Mutations in an antibody Fv directed at a Bacillus group-specific protein

Target sequence: MRVFFRSESGELILDSKNEDVASLMAVLRETNSIKIGLFNYDVKKYKLEYYRHPKNEEPEKELNIILERNYNDQ

Starting Fv: VH: QVQLVQSGAEVKKPGSSVKVSCKASGYTFTSYDLHWVRQAPGQGLEWMGWINAKNDNTQYNEKFKGRVTITADKSTSTAYMELSSLRSEDTAVYYCARLGDSLDYWGQGTTVTVSS VL: DIQMTQSPSSLSASVGDRVTITCKASQNIYIQLAWYQQKPGKAPKSLISSSSTLESGVPSRFSGSGSGTDFTLTISSLQPEDFATYFCQQQFSQTVTFGQGTKVEIK

Here is the predicted structure of the unmutated complex.
């Protein structure tokens, strides 16, 4: 499944193809935080989107993880 | 108002060490990483490392191969950068800078001159 | 390390000119790029974070764009105070790198 990390305004911070979503979610649900590059983020929401291409019978899935900058890394 | 005030200029001999201080004010010291960046005369910016002022975690530029040590004193809101085994090519202006969304506040710079 | 390559290394321009400086990353850094201005004898000043977000107090004639590997700083109408050296910086890695700088000169 593809995973997208986005700002609240929708800008793409990082993406991952063929992510091990179970392991990722296990950590993020416990920590509610992620460091990407130099910056710390809090997870604001998870948004699972399903869509179907007319020629494909199986739905495609994307996990969007909405992040907010955390300036207090306490 | 956010301010970073650095220690004064230093003249050093090759093989010695220098320790530059950076005193922060006007913000919560432990909430922001602090970076050290140097600039040799007529040259660009060279990143040396950063410290997380809350937990003392550091990251260094491998170019310096353990010659650089960055520390922080929470009780005085002061970061330090120590560079050892000085060489003439270490002659530069040394800056501290706070990481917000970018390196948004910089110290005034500390000139370190290494000459025999 | 992520290499940051600026173009051009220097340029000459007149007051009122539109100036464009580019920065290329050796790998995808998404939007995680900042721009700095430095005048002689002074510390750098942050202009732009996250590719396109103007820092507080920066004049609106400055703009940034780009994502991935190719980024642009634009000055829409160059002013006398804009003659300086400009640096890009990637913020994607835990190890920071700057571009080599672009000097904007009067002529």
């Amino acid at each position: 499944m593809r995973v997208f990390f986005r700002s609240e305004s929708g800008e793409l911070i990082l993406d991952s193809k063929n992510e091990d979503v179970a392991s990722l979610m296990a950590v993020l649900r416990e920590t509610n935080s992620i460091k990407i590059g130099l910056f710390n983020y809090d997870v604001k929401k998870y948004k699972l989107e399903y869509y179907r291409h007319p020629k494909n019978e199986e739905p495609e899935k994307e996990l969007n993880i909405i992040l907010e900058r955390n300036y207090n890394d306490q | 108002q956010v301010q970073l005030v650095q220690s004064g200029a230093e003249v050093k001999k090759p093989g010695s060490s220098v320790k530059v201080s950076c005193k922060a004010s006007g913000y919560t010291f432990t909430s922001y990483d602090l970076h050290w960046v140097r600039q040799a005369p007529g040259q660009g910016l060279e990143w040396m490392g950063w410290i997380n002022a809350k937990n003392d975690n550091t990251q260094y530029n491998e170019k310096f191969k353990g010659r650089v040590t960055i520390t922080a004193d929470k009780s005085t809101s002061t970061a330090y950068m120590e560079l050892s085994s000085l060489r003439s090519e270490d002659t530069a202006v040394y800056y501290c800078a706070r990481l917000g969304d970018s390196l948004d506040y910089w110290g005034q710079g500390t000139t370190v001159t290494v000459s025999s | 390390d992520i290499q940051m390559t600026q173009s051009p290394s220097s340029l000459s321009a007149s007051v009122g000119d539109r100036v464009t400086i580019t920065c290329k990353a050796s790998q995808n850094i998404y939007i995680q790029l900042a721009w700095y201005q430095q005048k002689p004898g002074k510390a750098p000043k942050s202009l732009i974070s996250s590719s396109s977000t103007l820092e507080s107090g920066v004049p609106s004639r400055f703009s940034g764009s780009g994502s991935g590997t190719d980024f642009t700083l634009t000055i829409s109408s160059l002013q006398p105070e804009d003659f300086a050296t400009y640096f890009c910086q990637q913020q994607f890695s835990q190890t920071v790198t700057f571009g080599q700088g672009t000097k904007v000169e009067i002529k």

The site on this group-specific protein includes a stretch from Glu11 to Asp15, a largely hydrophobic segment from Lys35 to Tyr41, and the tail from Arg69 to Gln74. The antibody's light chain (LC) faces the first, its heavy chain (HC) faces the tail, and both reach the segment between. Numbering is sequential along each chain, and residues without an HC or LC label belong to the target. All structures are modeled, and every statement about binding is a prediction from those models rather than a measurement.

Design 1. The starting Fv receives HC tyrosine 32 to glutamine, HC glycine 100 to arginine and LC glutamine 32 to phenylalanine. Originally, the tyrosine packs against Tyr71, the glycine backbone hydrogen-bonds to Arg69, and the glutamine bonds to the Ile13 backbone. The combination is predicted to boost binding and becomes the current lead. HC Gln32 bonds to the Tyr71 backbone, while HC Arg100 keeps the Arg69 bond and lies against Tyr71. LC Phe32 settles onto Ile13, Ile36 and Phe39, a nonpolar patch that plausibly suits an aromatic ring, although no mutation can be credited separately.

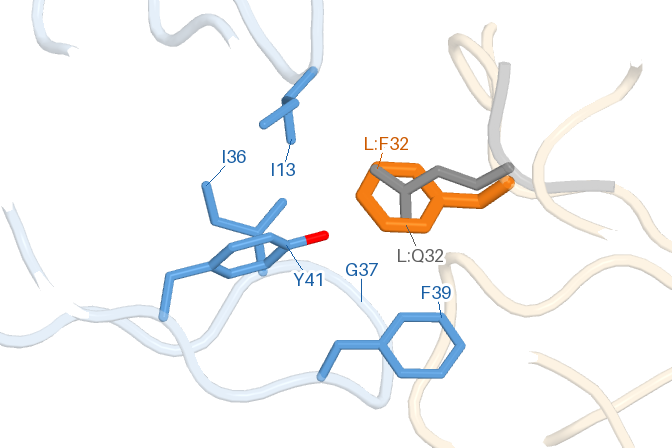
LC glutamine 32 to phenylalanine near Ile13, Ile36 and Phe39, with the old side chain gray, the new one orange and target residues blue. Dashes in these pictures mark polar contacts in a single prediction; the description keeps to bonds found in a majority of the models.

Design 2. HC aspartate 33 to tyrosine is paired with HC lysine 54 to arginine. The aspartate has no steady target contact, and the lysine only grazes Asn72 and Asp73. Predicted affinity falls. HC Tyr33 bonds to Lys35 and packs against Leu38, while HC Arg54 remains peripheral. However, LC Gln91 loses its hold on Leu38, suggesting that the added bulk disturbs existing contacts.

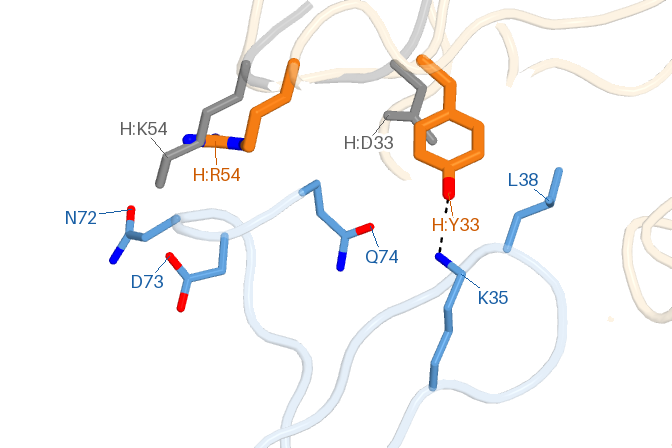
HC aspartate 33 to tyrosine and HC lysine 54 to arginine, with Lys35, Leu38, Asn72 and Asp73.

Design 3. The mutations are HC leucine 99 to alanine and LC phenylalanine 32 to glutamate. The leucine rests on Leu38 and Phe39, and the phenylalanine on Ile13, Ile36 and Phe39. The result is a large predicted loss. No reliable pose emerges, so new contacts cannot be assigned. Shrinking one hydrophobic side chain and charging the other probably undermines the packing around Phe39.

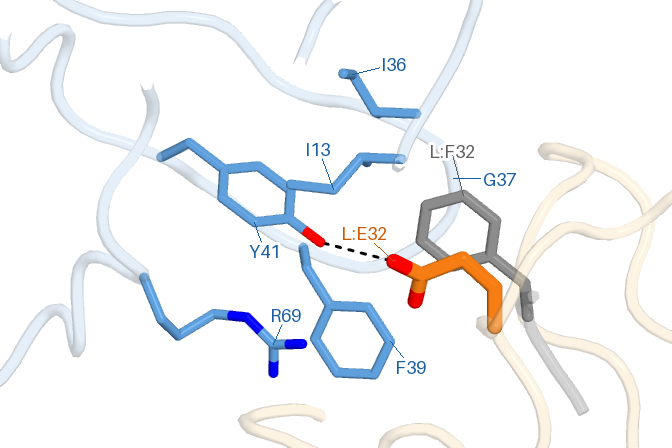
LC phenylalanine 32 to glutamate, with Ile13, Ile36 and Phe39.

Design 4. LC tyrosine 30 to arginine accompanies LC serine 52 to proline. The tyrosine covers Ile13 and Leu14 and bonds to the backbone and side chain of Asp15, whereas the serine just brushes Glu11. The pair is expected to reduce affinity. LC Arg30 retains only the Leu14 packing, LC Pro52 has no steady contact, and LC Ile31 leaves Glu11. A flexible arginine seems a poor substitute for a ring that both packs and hydrogen-bonds.

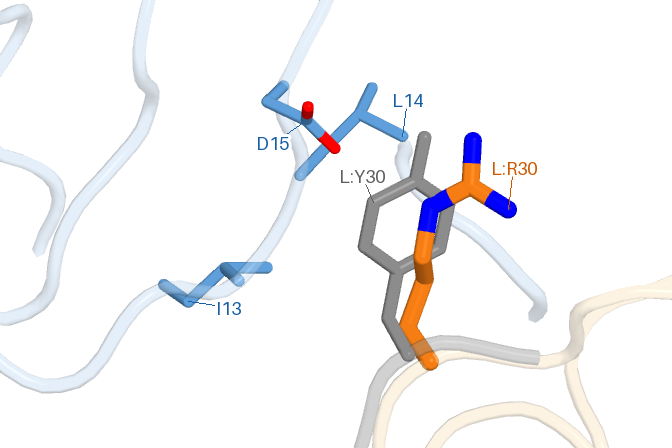
LC tyrosine 30 to arginine, with Ile13, Leu14 and Asp15.

Design 5. HC aspartate 101 to asparagine is combined with LC tyrosine 30 to aspartate. The aspartate being replaced forms a salt bridge with Arg69 and both bonds to and packs against Tyr71; the tyrosine spans Ile13 to Asp15. Predicted binding is sharply reduced, and the complex cannot be modeled with confidence. Losing the ring and placing a negative charge near Asp15 could be responsible, but this design cannot separate that from the missing salt bridge.

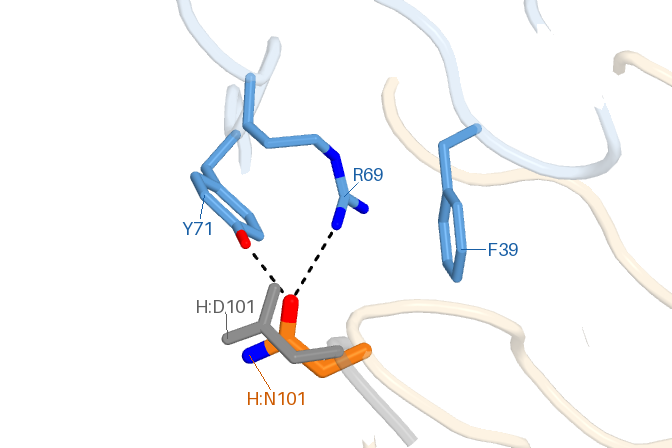
HC aspartate 101 to asparagine, with Arg69 and Tyr71.

Design 6. This design carries HC arginine 100 to leucine and LC phenylalanine 92 to histidine. In the current lead, the arginine contacts Tyr71 and, through its backbone, Arg69, while the phenylalanine packs against Leu14. These mutations are predicted to diminish binding. HC Leu100 preserves the arginine's contacts. LC His92 gains a backbone bond to Gly37 but leaves Leu14, and LC Phe32 slips off Ile36, so poorer hydrophobic packing by the LC is a possible cause.

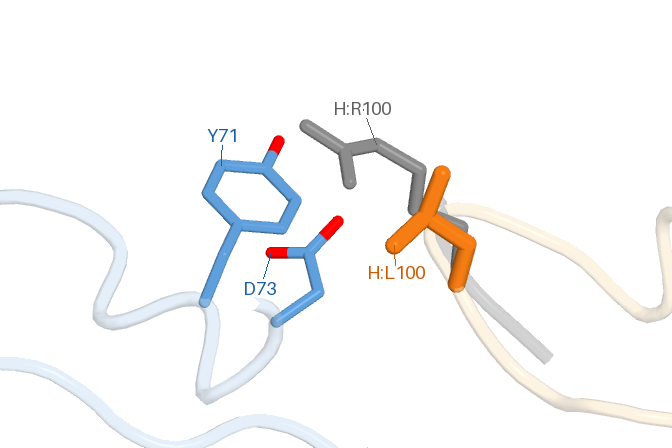
HC arginine 100 to leucine, with Tyr71 and Asp73.

Design 7. HC aspartate 101 to arginine reverses the charge that pairs with Arg69 beside Tyr71, and LC isoleucine 31 to valine shortens a side chain resting on Glu11. Predicted affinity drops. HC Arg101 still packs against Tyr71 but loses the salt bridge and hydrogen bond, while LC Val31 keeps its contact. A positive charge facing Arg69 is the likely liability, even though HC Arg100 gains a salt bridge to Asp73.

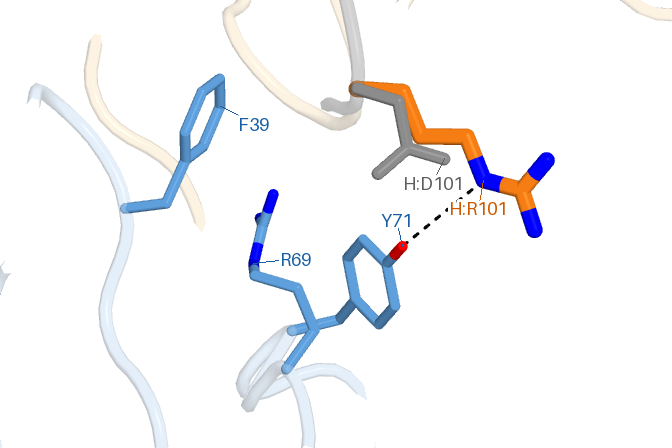
HC aspartate 101 to arginine, with Arg69 and Tyr71.

Design 8. HC serine 31 to phenylalanine comes with HC arginine 100 to asparagine. The serine makes only glancing contact with Tyr71 and Asp73, and the arginine engages Arg69 and Tyr71. A predicted loss follows. HC Phe31 packs against Asn72 and HC Asn100 against Tyr71, but the backbone bond to Arg69 disappears, as does the bond from HC Gln32 to Tyr71. The tail may be less well seated as a result.

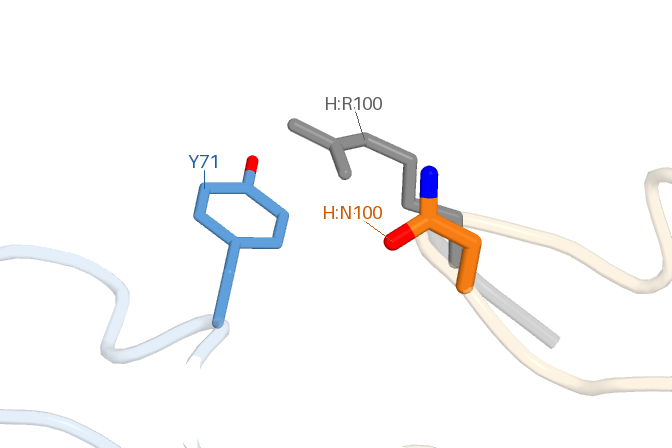
HC arginine 100 to asparagine, with Tyr71.

Design 9. HC aspartate 101 to asparagine returns, now with LC serine 52 to arginine. The aspartate holds Arg69 and Tyr71, and the serine sits at the fringe of Glu11. Predicted binding is essentially unchanged, and the current lead stays. HC Asn101 hydrogen-bonds to Arg69 and Tyr71, and LC Arg52 forms a salt bridge with Glu11. Either the neutral amide suffices or the new bridge compensates for it. This casts more suspicion on the LC Tyr30 mutation in design 5.

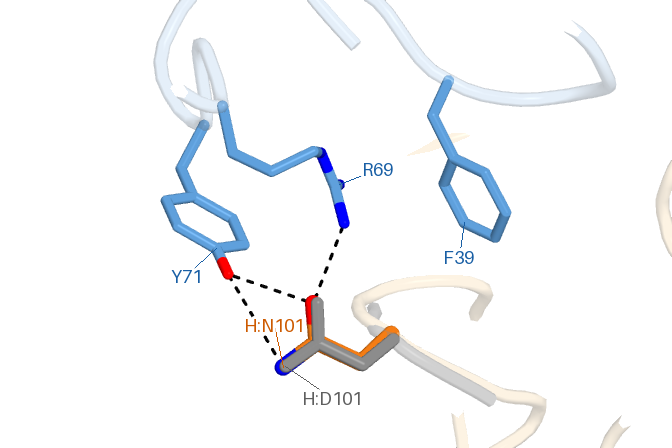
HC aspartate 101 to asparagine, with Phe39, Arg69 and Tyr71.

Design 10. The mutations are HC threonine 30 to isoleucine, at a position without steady target contact, and HC leucine 99 to isoleucine, where the leucine covers Leu38 and Phe39. Together they are expected to reduce affinity. HC Ile30 stays out of contact, HC Ile99 packs against Phe39 alone, and LC Ile31 loses Glu11. Since leucine and isoleucine differ in branching rather than size, shape probably matters at HC 99.

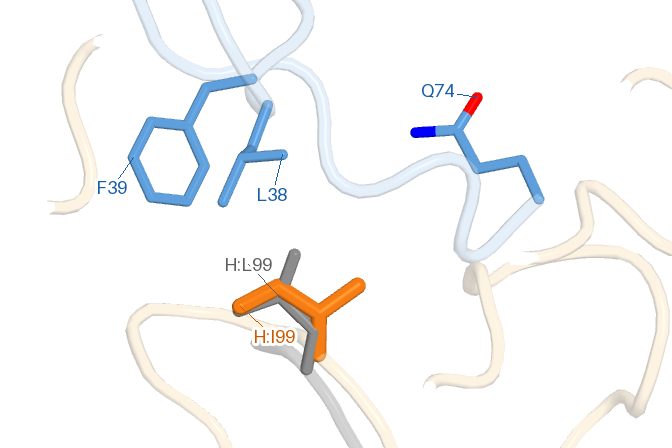
HC leucine 99 to isoleucine, with Leu38 and Phe39.

Design 11. HC glutamine 32 to histidine is tested with HC alanine 53 to proline. The glutamine bonds to the Tyr71 backbone, and the alanine has no lasting contact. Predicted affinity holds about level, so neither mutation is kept. Neither new residue engages the target steadily, which suggests that the glutamine's bond contributes little by itself.

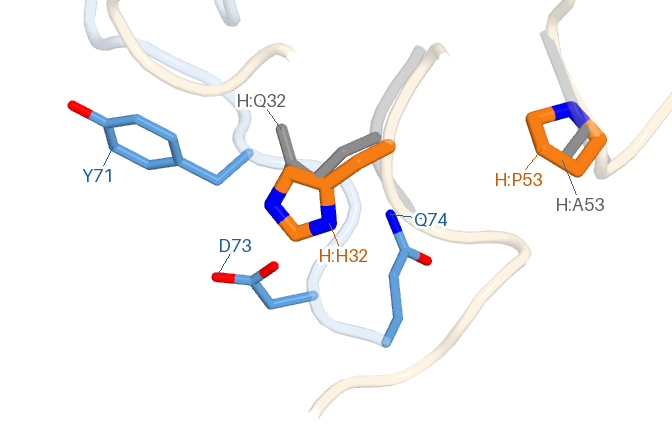
HC glutamine 32 to histidine and HC alanine 53 to proline, with Tyr71, Asp73 and Gln74.

Design 12. HC serine 31 to threonine joins LC phenylalanine 32 to threonine. The serine skims Tyr71 and Asp73, while the phenylalanine occupies the patch formed by Ile13, Ile36 and Phe39. Predicted binding is reduced. HC Thr31 remains marginal, LC Thr32 has no steady contact, and LC Gln91 loses its backbone bond to Leu38. Threonine appears too small and polar to cover the patch.

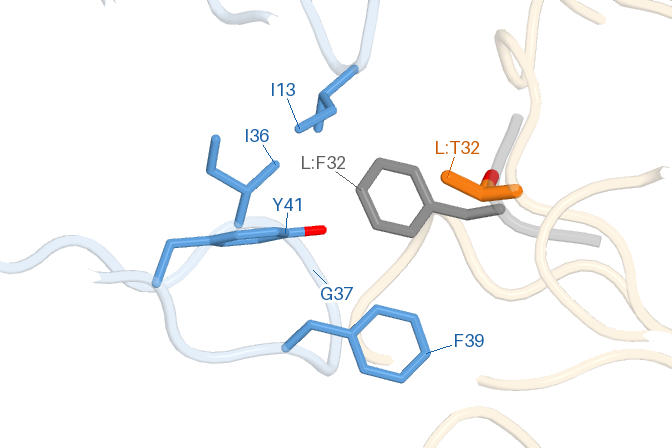
LC phenylalanine 32 to threonine, with Ile13, Ile36 and Phe39.

Design 13. The HC receives glutamine 32 to proline, histidine 35 to valine and leucine 99 to lysine. Beforehand, the glutamine bonds to the Tyr71 backbone, the histidine lightly touches Leu38, and the leucine packs against Leu38 and Phe39. Predicted affinity falls steeply. The model yields no dependable pose. A charge against nonpolar residues is a plausible cause, although the proline could also distort its loop and the valine could unsettle nearby packing.

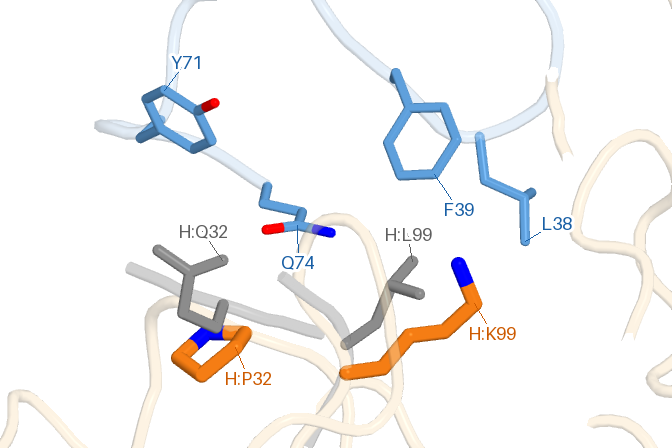
HC leucine 99 to lysine and HC glutamine 32 to proline, with Leu38, Phe39 and Tyr71.

Design 14. HC serine 31 to asparagine is paired with LC isoleucine 31 to lysine. The serine hardly reaches Tyr71 and Asp73, and the isoleucine leans on Glu11. The pair is expected to enhance affinity, and this design becomes the current lead. LC Lys31 keeps the Glu11 packing and adds a salt bridge, HC Asn31 packs against Asn72, and HC Lys54 gains a bond to the Asn72 backbone. Charge pairing is a likely contributor. HC Phe31 also reached Asn72 in design 8, so that contact alone does not ensure a predicted gain.

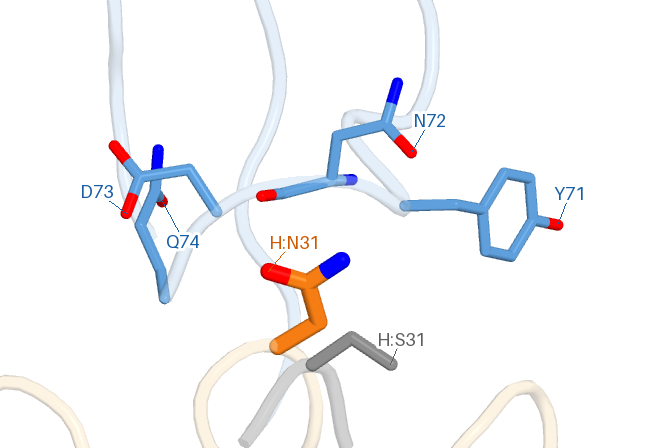
HC serine 31 to asparagine, with Tyr71, Asn72, Asp73 and Gln74.

Design 15. HC aspartate 33 to serine accompanies LC valine 96 to alanine. The aspartate only skirts Lys35 and Gln74, while the valine packs against Leu38. Predicted affinity rises, and both mutations pass into the current lead. HC Ser33 forms a backbone-to-backbone bond with Gln74, HC Asn31 now bonds to Asn72, and LC Ala96 largely withdraws from Leu38. A small, neutral residue at HC 33 may let the end of the target approach more closely, though the alanine's share is unresolved.

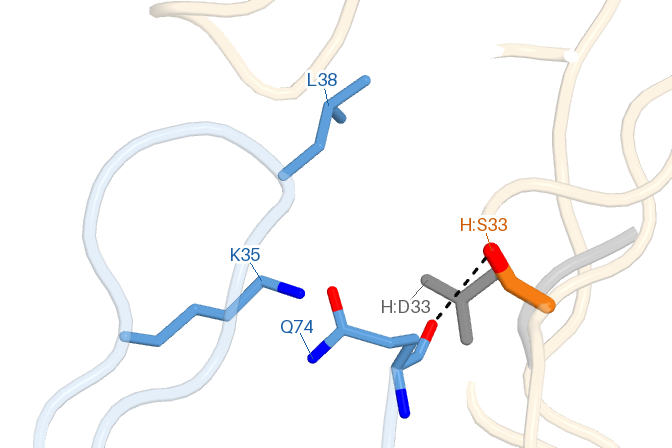
HC aspartate 33 to serine, with Lys35, Leu38 and Gln74.

Design 16. HC arginine 100 to threonine is combined with LC tyrosine 30 to arginine. The HC arginine contacts Arg69 and Tyr71, and the tyrosine now covers Leu12, Ile13 and Leu14 while bonding to Asp15. The outcome is a predicted loss. HC Thr100 keeps the backbone bond to Arg69 but loses Tyr71. LC Arg30 forms a salt bridge with Asp15 yet packs only against Leu14, so the charge pair apparently fails to repay the packing lost at the two positions.

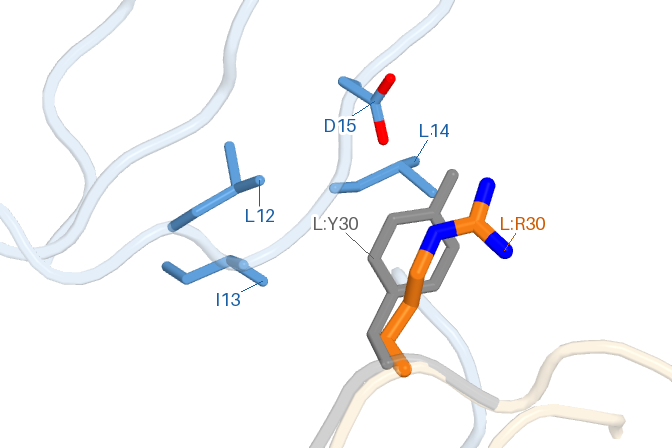
LC tyrosine 30 to arginine, with Leu12, Ile13, Leu14 and Asp15.

Design 17. The mutations are HC glutamine 32 to threonine and LC tyrosine 30 to aspartate. The glutamine bonds to the Tyr71 backbone and packs against Gln74, and the tyrosine spans Leu12 to Asp15. They are predicted to diminish binding greatly. HC Thr32 merely brushes Gln74, and LC Asp30 retains only Leu14 and the Asp15 backbone. As in design 5, reduced packing and repulsion from Asp15 are plausible causes.

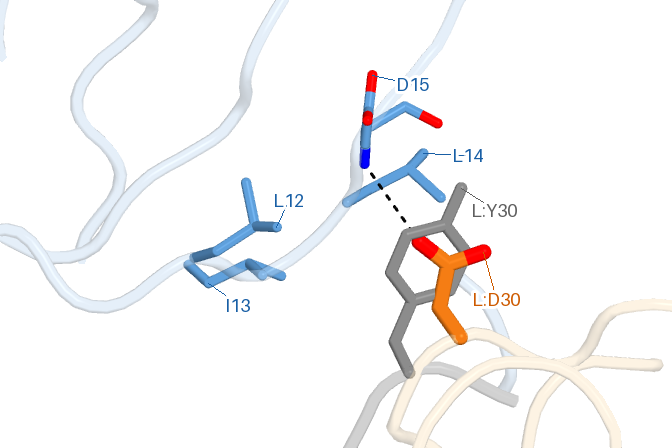
LC tyrosine 30 to aspartate, with Leu12, Ile13, Leu14 and Asp15.

The best design overall is design 15, which has a confidently modeled interface and far better predicted binding than the starting Fv. It carries HC Asn31, Gln32, Ser33 and Arg100, together with LC Lys31, Phe32 and Ala96.

Final Fv: VH: QVQLVQSGAEVKKPGSSVKVSCKASGYTFTNQSLHWVRQAPGQGLEWMGWINAKNDNTQYNEKFKGRVTITADKSTSTAYMELSSLRSEDTAVYYCARLRDSLDYWGQGTTVTVSS VL: DIQMTQSPSSLSASVGDRVTITCKASQNIYKFLAWYQQKPGKAPKSLISSSSTLESGVPSRFSGSGSGTDFTLTISSLQPEDFATYFCQQQFSQTATFGQGTKVEIK

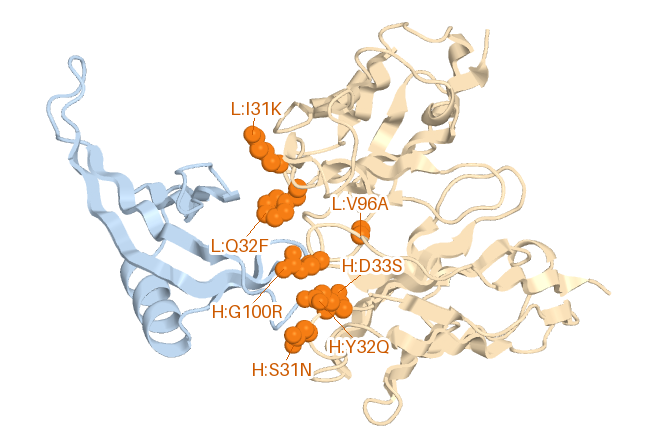
The final complex, with the target pale blue, the Fv pale orange and side chains that differ from the start shown as orange spheres.

Although every mutation was tested alongside others, the predictions favor a well-fitted hydrophobic center with polar contacts around it. That center comprises LC Phe32 on Ile13, Ile36 and Phe39, HC Leu99 and LC Gln91 on Leu38 and Phe39, and LC Phe92 on Leu14. Beside it, LC 30 is best served by tyrosine, which packs along Leu12 to Leu14 and bonds to Asp15, and LC 31 by a lysine facing Glu11.

At the tail, the predictions favor arginine at HC 100 against Tyr71, and aspartate, or possibly asparagine, at HC 101 to accept hydrogen bonds near Arg69 and Tyr71. Neutral polar residues at HC 31 to 33 suit the stretch from Tyr71 to Gln74. The models argue against charged or undersized residues at HC 99 and LC 32, either charge in place of LC Tyr30, a positive charge at HC 101, and added bulk at HC 33.